# A minibinder against a Bacteroidota mobilization protein

A lysine on one helix of the target, a mobilization protein from Bacteroidota, offers two kinds of chemistry: a charged tip that can pair with an acid, and a hydrocarbon stem against which nonpolar side chains can lie.

Target sequence: MENRKATEAGQGVTMQKEDFAALWKTIHLKVTDTFEVPPEILWVNGSTIGTLGNFSASTGKAKSKKTFNISAIVAAALKNEEVLKYSAYLPPNKRKILYVDTEQSKYHCHKVMERILRLAGLPTDKDMDDFVFIVLREQTPDKRKQIIGYMLENMPDVGLLIIDGIRDLMYDELY

Starting binder, 65 residues: DPDDSYHMPTLKDEENNLEVIILTDKEEGDKLDIKISVEEKGGKKSLVIEIDDNGREETLRFKIN

Here is the predicted structure of the unmutated complex.
């Protein structure tokens, strides 16, 4: 019994409303947030692809592996129309996009967020309720999973989930 | 490049209620396999992500509506 509970510790633990509220300001990135330019920043490569809910998972994965413009995909979803060569439709009750970054600093994620908004032709000096961006670099893998689980359970209007950095949900890191 | 395109499938309110895209730092020779599905028990849906990262396996479950 105890091994079973230990195995579920990070995923099976339900995050309480009070715990989430305490974390919210530290994980929620707003485009209107301001930052001092850090002394030096390496952009971490991201590519690849994933896949989708039950009915769409199989067809696009292998083909999109080589060139994949997540910023354009998210931009298309925000607008519910084509951006560059990408198009997306989110139904009216599922218009929110939850973007989760597990690796990058808030400064770098802010650049990603700005790029997405610019591709969508949307302003970068106003926050947008449908574009929810959280930065989980400073959390443990267990907390990252708990935060994502809390948000998905409590935000039924999310229609697109981006997880940028899936390995960081599995490992403590230094590896 | 003008020929790269992706068309997100249309989500249906009653069947597909969440689209998931996972980004990784996948390198050549990297054996990362990810399977995404929705599981339903007793009218409750869960997003299930099954990960095999170079032989290390983990399954993530997130309750959704």
């Amino acid at each position: 019994m105890e091994n079973r509970k230990a195995t579920e510790a990070g995923q099976g633990v339900t995050m309480q409303k009070e715990d989430f509220a305490a974390l919210w300001k530290t994980i929620h990135l707003k485009v209107t947030d301001t930052f001092e330019v850090p002394p030096e920043i390496l952009w971490v490569n991201g590519s690849t692809i994933g896949t989708l809910g039950n009915f769409s998972a199989s067809t696009g994965k292998a083909k999109s592996k080589k060139t994949f413009n997540i910023s354009a995909i998210v931009a298309a979803a925000l607008k519910n129309e084509e951006v560059l060569k990408y198009s997306a439709y989110l139904p009216p009750n599922k218009r929110k996009i939850l973007y989760v970054d597990t690796e990058q600093s808030k400064y770098h994620c802010h650049k990603v967020m700005e790029r997405i908004l610019r591709l969508a032709g949307l302003p970068t000096d106003k926050d947008m309720d449908d574009f929810v961006f959280i930065v989980l670099r400073e959390q443990t893998p267990d907390k990252r999973k708990q935060i994502i689980g809390y948000m998905l359970e409590n935000m039924p209007d999310v229609g697109l989930l981006i997880i940028d950095g899936i390995r960081d949900l599995m490992y403590d890191e230094l590896y | 490049d003008p020929d790269d395109s992706y068309h997100m499938p249309t989500l249906k309110d009653e069947e597909n209620n969440l689209e998931v895209i996972i980004l990784t730092d996948k390198e050549e020779g990297d054996k990362l396999d990810i399977k995404i599905s929705v599981e339903e028990k007793g009218g409750k849906k869960s997003l299930v992500i099954e990960i095999d990262d170079n032989g290390r396996e983990e399954t993530l479950r997130f309750k959704i509506n």

All structures and binding outcomes here are computed predictions, not measurements.

That lysine, target Lys145, meets Glu58, Leu60 and Phe62 on the binder's fifth strand. The binder's second strand pairs its backbone with the target from Gly159 to Gly165. Each candidate is built on the best design so far, the baseline, and its changes carry forward only if it improves on that design.

## E15H and F62L

Following E15H and F62L, the predicted complex is less stable. Binder position 15 has no lasting contact in either form. Phe62 lies against target Lys145, Ile148, Gly149 and Leu152, whereas leucine reaches only Gly149 and Leu152. Reduced coverage of the helix is the likely cause, though the changes come together and the pose shifts.

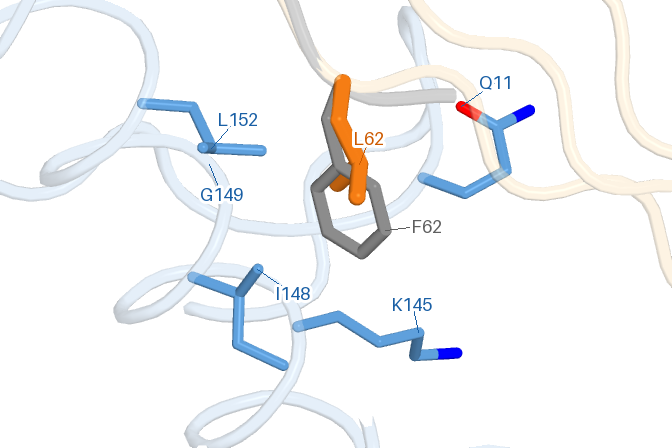
F62L beside target Lys145, Ile148 and Leu152, with the old side chain gray, the new one orange and target residues blue. Dashes in these pictures mark polar contacts in a single prediction; a bond that most other predictions lack is treated as absent in the text.

## N17K

Variant N17K shows essentially no change in predicted affinity. Binder Asn17 rests against target Lys94, while the new, like-charged lysine only grazes it and Val158. The original contact appears dispensable.

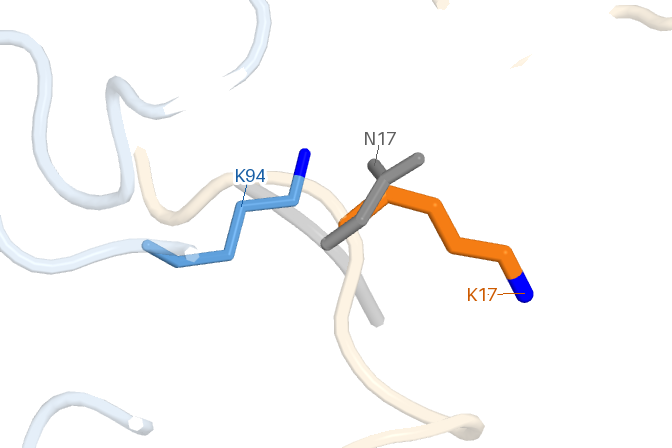
N17K beside target Lys94.

## M8K and R56K

On this prediction, M8K with R56K would make binding about the same. Binder position 8 gives up a backbone hydrogen bond to target Ser87 and contact with Ala88 and Leu160. Binder Lys56, long and flexible like arginine, still lies against target Tyr171.

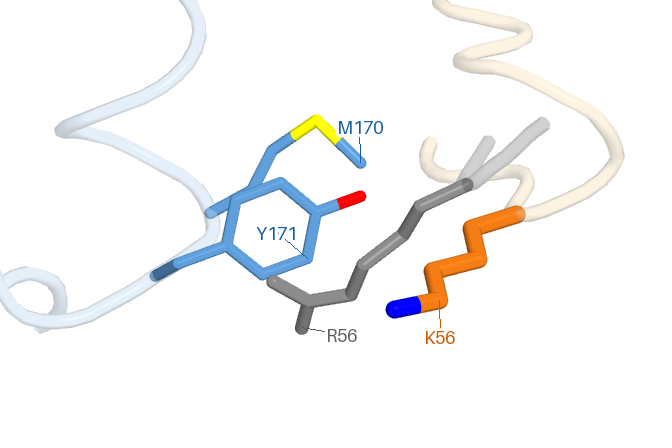
R56K beside target Met170 and Tyr171.

## P2E

All told, the P2E variant is predicted to bind much like the baseline. Binder Pro2 only brushes target Lys85, and glutamate finds no steady partner, so little seems at stake in this terminal loop.

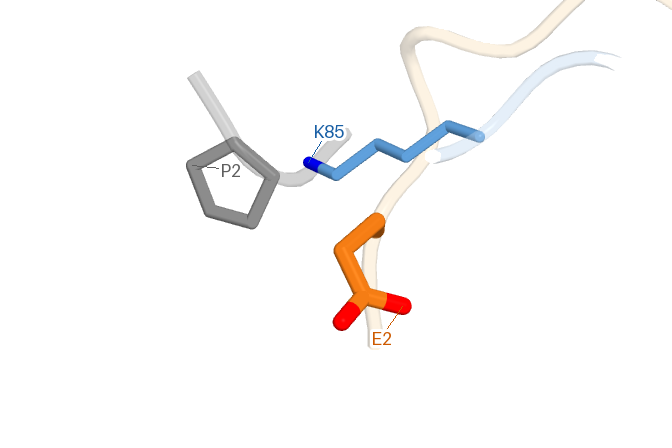
P2E near target Lys85, with the old binder laid onto the new pose.

## N16L and L18Y

In the computation, N16L with L18Y weakens binding. Binder position 16 loses a faint contact with target Asn54. Binder Leu18 fits against target Val158, Gly159 and Leu160, but tyrosine merely skims Leu52 and Gly53 in a shifted pose. The ring may be too bulky beside the paired strands, although neither change is isolated.

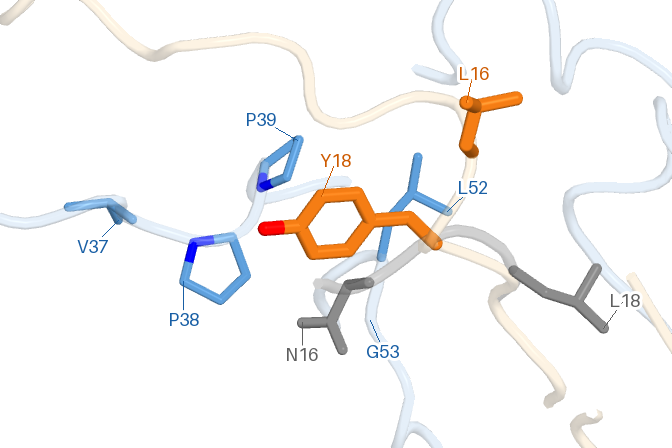
L18Y and N16L with target Leu52 and Gly53, the old binder laid onto the new pose.

## S5A and R56T

Following S5A and R56T, the modelled complex is about equally stable. Binder position 5 loses touch with target Lys85. Binder Thr56 still reaches target Tyr171, suggesting that this contact needs neither length nor charge.

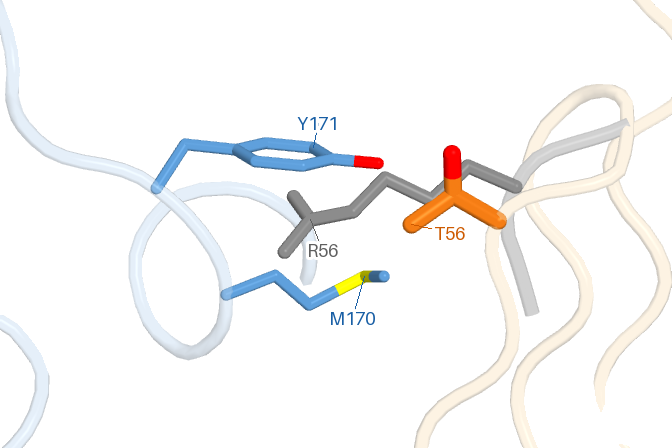
R56T beside target Met170 and Tyr171.

## I49V and E58Y

The variant with I49V and E58Y shows a loss in predicted affinity. Binder position 49 loses a marginal contact with target Ile163. Tyrosine at 58 trades the salt bridge to target Lys145 for packing and a hydrogen bond with Tyr171. The pose shifts, and binder Lys63 loses its backbone bond to target Glu153. The rearrangement may outweigh the new contacts.

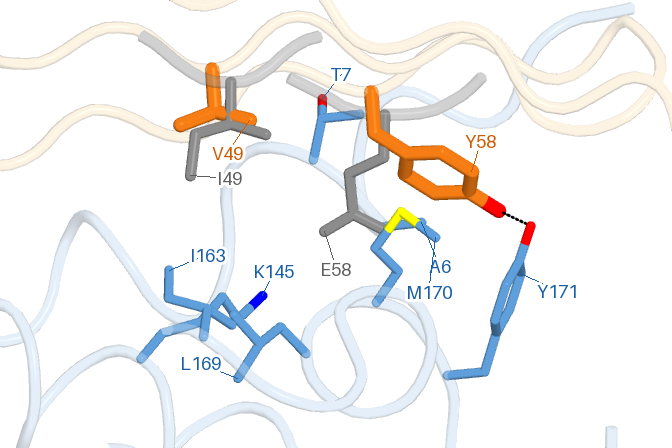
E58Y and I49V with target Lys145, Ile163, Met170 and Tyr171.

## N16T and N65Q

On this prediction, N16T with N65Q would make binding stronger. Both asparagines make only glancing contacts. In the shifted pose, the backbone of binder Thr16 hydrogen-bonds to target Lys94, and Gln65, a methylene longer than asparagine, bonds to the backbone of target Glu153. Either change could be responsible, and both enter the baseline.

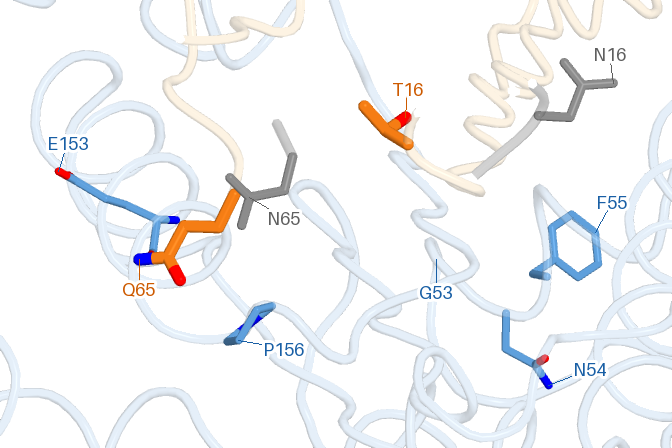
N65Q and N16T with target Asn54, Glu153 and Pro156.

## E19N

All told, the E19N variant is expected to bind more strongly. Binder position 19 keeps its backbone pairing with target Gly159 and Leu161, and the new amide adds a hydrogen bond to the Gly159 backbone. Removing a charge beside the target's nonpolar Leu160 may also help. Asn19 joins the baseline.

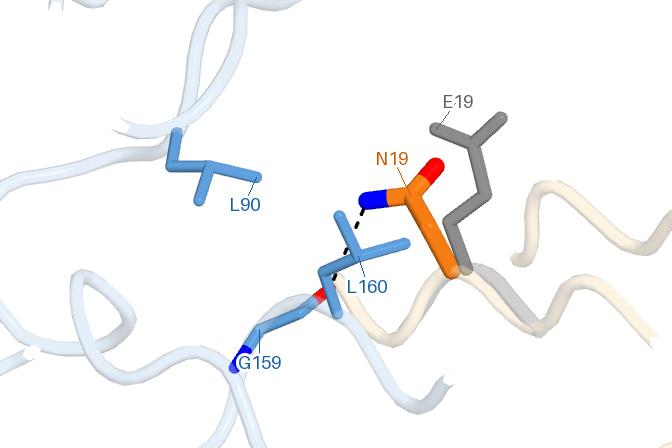
E19N beside target Leu90, Gly159 and Leu160.

## N19Q

In the computation, N19Q leaves binding about unchanged. Glutamine preserves the backbone pairing but loses the side-chain bond to target Gly159 and the contact with Leu160. The earlier gain may therefore owe more to removing the charge than to that bond. Asn19 stays.

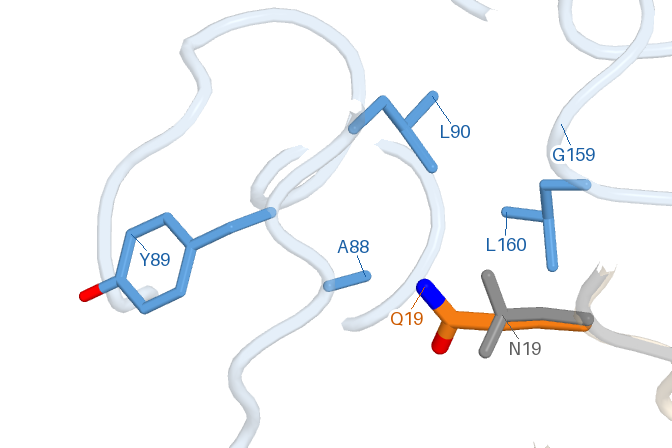
N19Q beside target Tyr89, Gly159 and Leu160.

## Y6E

Following Y6E, the predicted complex is about as stable as before. In the baseline, binder Tyr6 lies along target Lys65 and Lys66 and hydrogen-bonds to Asn69. Glutamate holds none of these, despite its complementary charge. New contacts elsewhere, including binder Ile34 with target Ile166, may compensate.

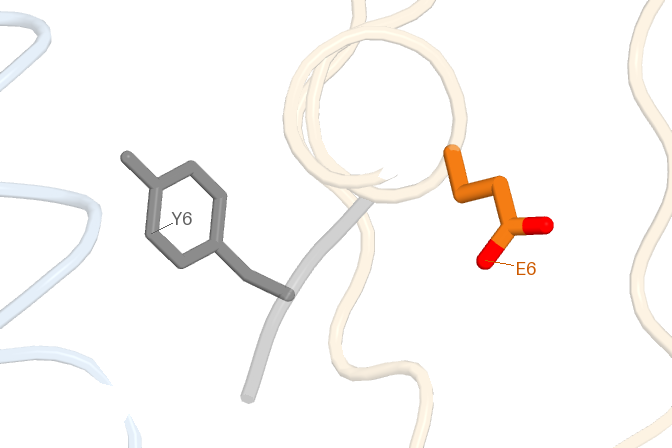
Y6E, with the old binder laid onto the new pose and no target residue close enough to draw.

## F62L

Variant F62L, now alone, shows a loss in predicted affinity. Leucine again keeps target Gly149 and Leu152 but loses Lys145 and Ile148. Hydrophobicity alone seems insufficient here: the broad phenyl ring spans successive turns of the helix, which the smaller, branched side chain covers only in part.

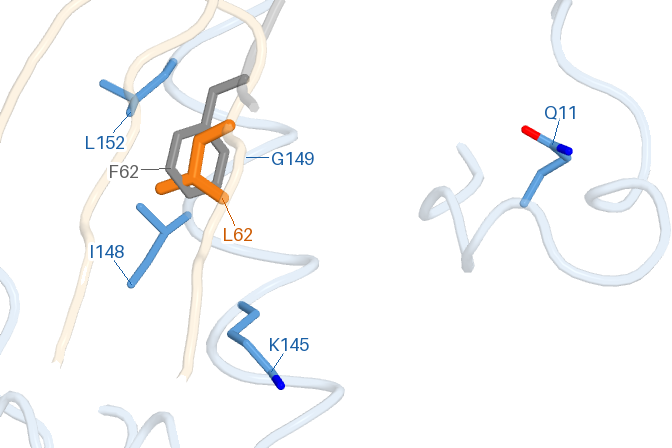
F62L beside target Lys145, Ile148, Gly149 and Leu152.

## L23I

On this prediction, L23I would make little difference to binding. Isoleucine retains the contacts with target Lys66, Ile70 and Asp164 and the backbone bonds to Ile163 and Gly165. The site apparently accepts either branching pattern.

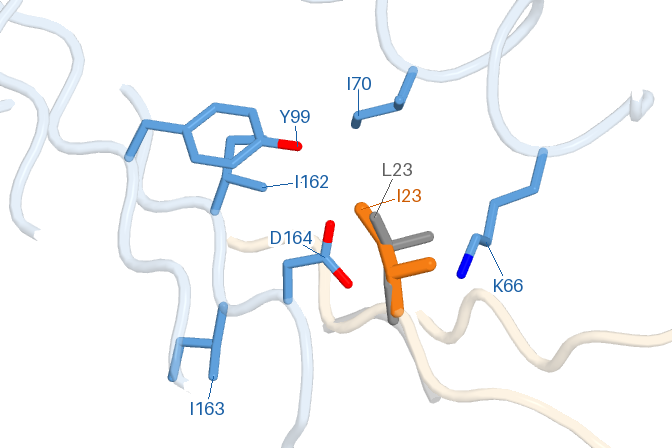
L23I among target Lys66, Ile70, Ile163 and Asp164.

## D3N and N19Q

All told, the variant with D3N and N19Q is predicted to bind much as the baseline does. Binder position 3 has no stable contact either way. Gln19 keeps the strand pairing and this time bonds to the backbone of target Tyr89, again suggesting that either neutral amide serves.

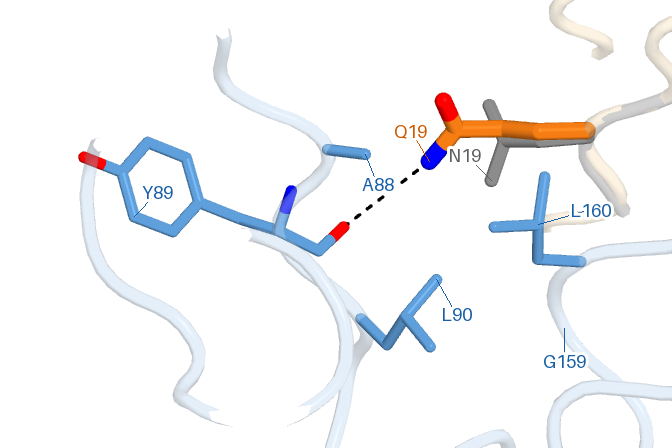
N19Q beside target Tyr89, Gly159 and Leu160.

## V20L and I64E

In the computation, V20L with I64E weakens binding greatly. Binder Leu20 still touches target Leu161 but forms backbone bonds with Ser56 and Ser58, while binder residues 17 and 18 pair with target Asn54. Binder Thr16 loses its bond to target Lys94, and glutamate at 64 leaves the nonpolar target Leu152. Extra bulk in the strand, a charge at a hydrophobic contact, or both may drive this rearrangement.

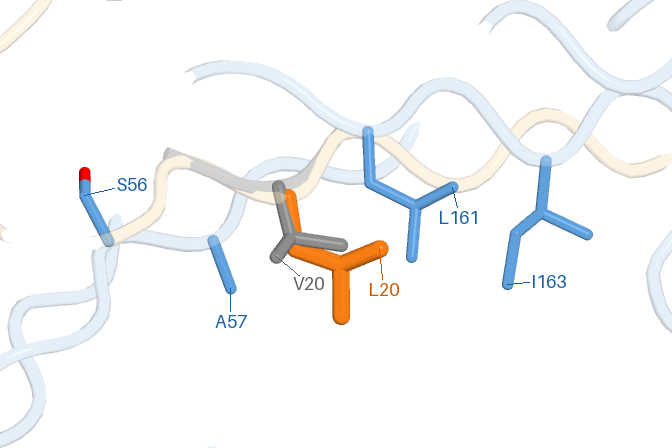
V20L with target Ser56, Ala57, Leu161 and Ile163, the old binder laid onto the new pose.

## Y6D and D25Q

Following Y6D and D25Q, the modelled complex is about equally stable. Aspartate at binder position 6 loses the tyrosine's contacts. Gln25 keeps a backbone bond to target Arg167 but removes both a salt bridge with target Lys66 and a like charge near Glu103, effects that may cancel.

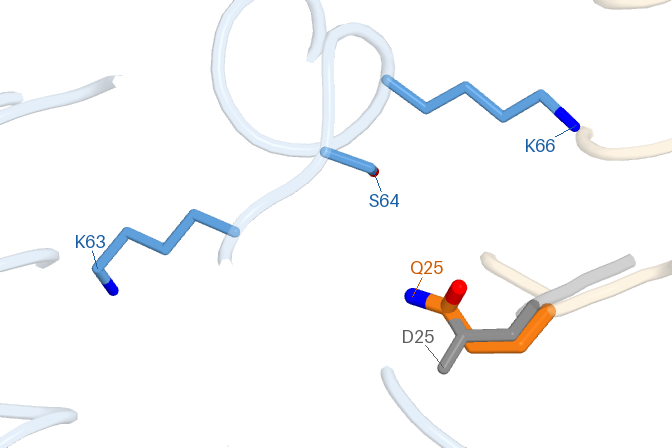
D25Q beside target Lys63, Ser64 and Lys66.

## K63L

Variant K63L shows essentially no change in predicted affinity. Leucine still leans on target Glu153, without the salt bridge or backbone bond of binder Lys63. Competition from water often makes such ion pairs worth little, which may apply here.

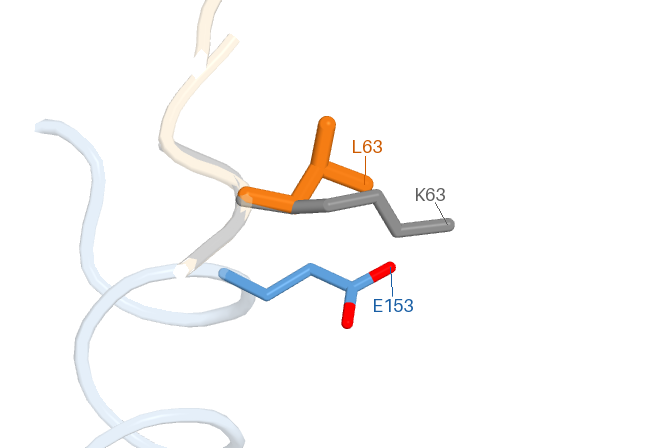
K63L beside target Glu153.

## R56W

On this prediction, R56W would make binding weaker. Tryptophan keeps target Tyr171 and adds Asn3, Arg4 and Met170. However, the pose shifts, breaking the salt bridge from binder Asp25 to target Lys66 and the bond from binder Arg61 to target Gln11. Since lysine and threonine are tolerated in earlier candidates, the indole's bulk is the likelier problem than the lost charge.

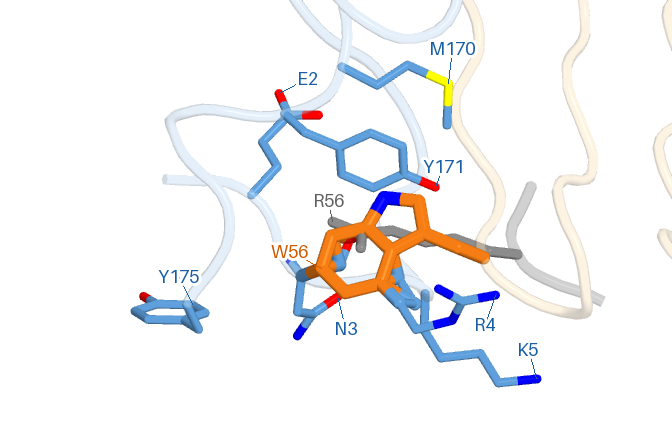
R56W among target Asn3, Arg4, Met170 and Tyr171.

## E58A and I64V

All told, the variant with E58A and I64V is expected to bind about as well as the baseline. Binder Val64 keeps target Leu152, and Ala58 keeps target Met170 without the salt bridge to Lys145. Loss of that bridge alone is thus unlikely to explain the earlier result with Tyr58.

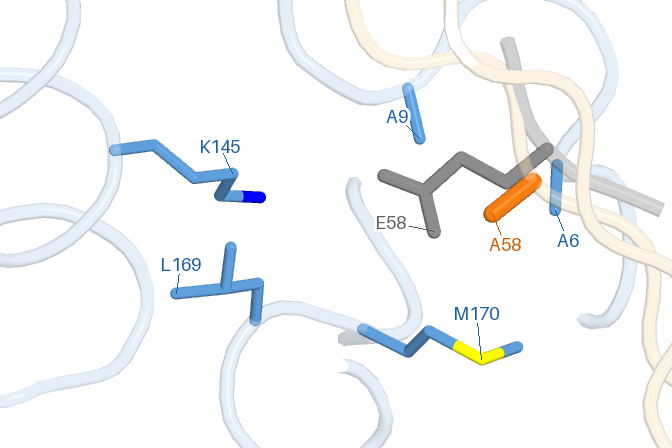
E58A beside target Lys145, Leu169 and Met170.

## The final design

The best design carries N16T, E19N and N65Q. It is predicted to bind far better than the starting binder, and its interface is modelled with confidence.

Final sequence: DPDDSYHMPTLKDEETNLNVIILTDKEEGDKLDIKISVEEKGGKKSLVIEIDDNGREETLRFKIQ

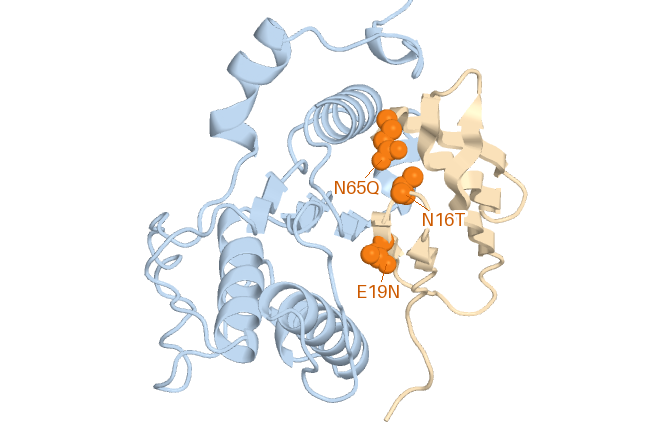
The final complex, with the target pale blue, the binder pale orange and side chains that differ from the start as orange spheres.

## What the target asks of a binder

The predictions favor a binder strand paired with target Gly159 to Gly165, bearing aliphatic side chains at 18, 20, 21 and 23 and a neutral amide in place of the acid at 19. Against the target's Lys145 helix, they favor phenylalanine at binder position 62, with isoleucine or valine at 64. Binder Thr16 and Gln65 are favored as a pair, although the Gln65 hydrogen bond does not persist in the final model.

The binder's amino-terminal loop and its salt bridges at 25, 58 and 63 appear negotiable. The predictions disfavor leucine at 62 and tryptophan at 56. With less certainty, because these changes come in pairs, they also disfavor tyrosine at 18 or 58, leucine at 20 and an acid at 64.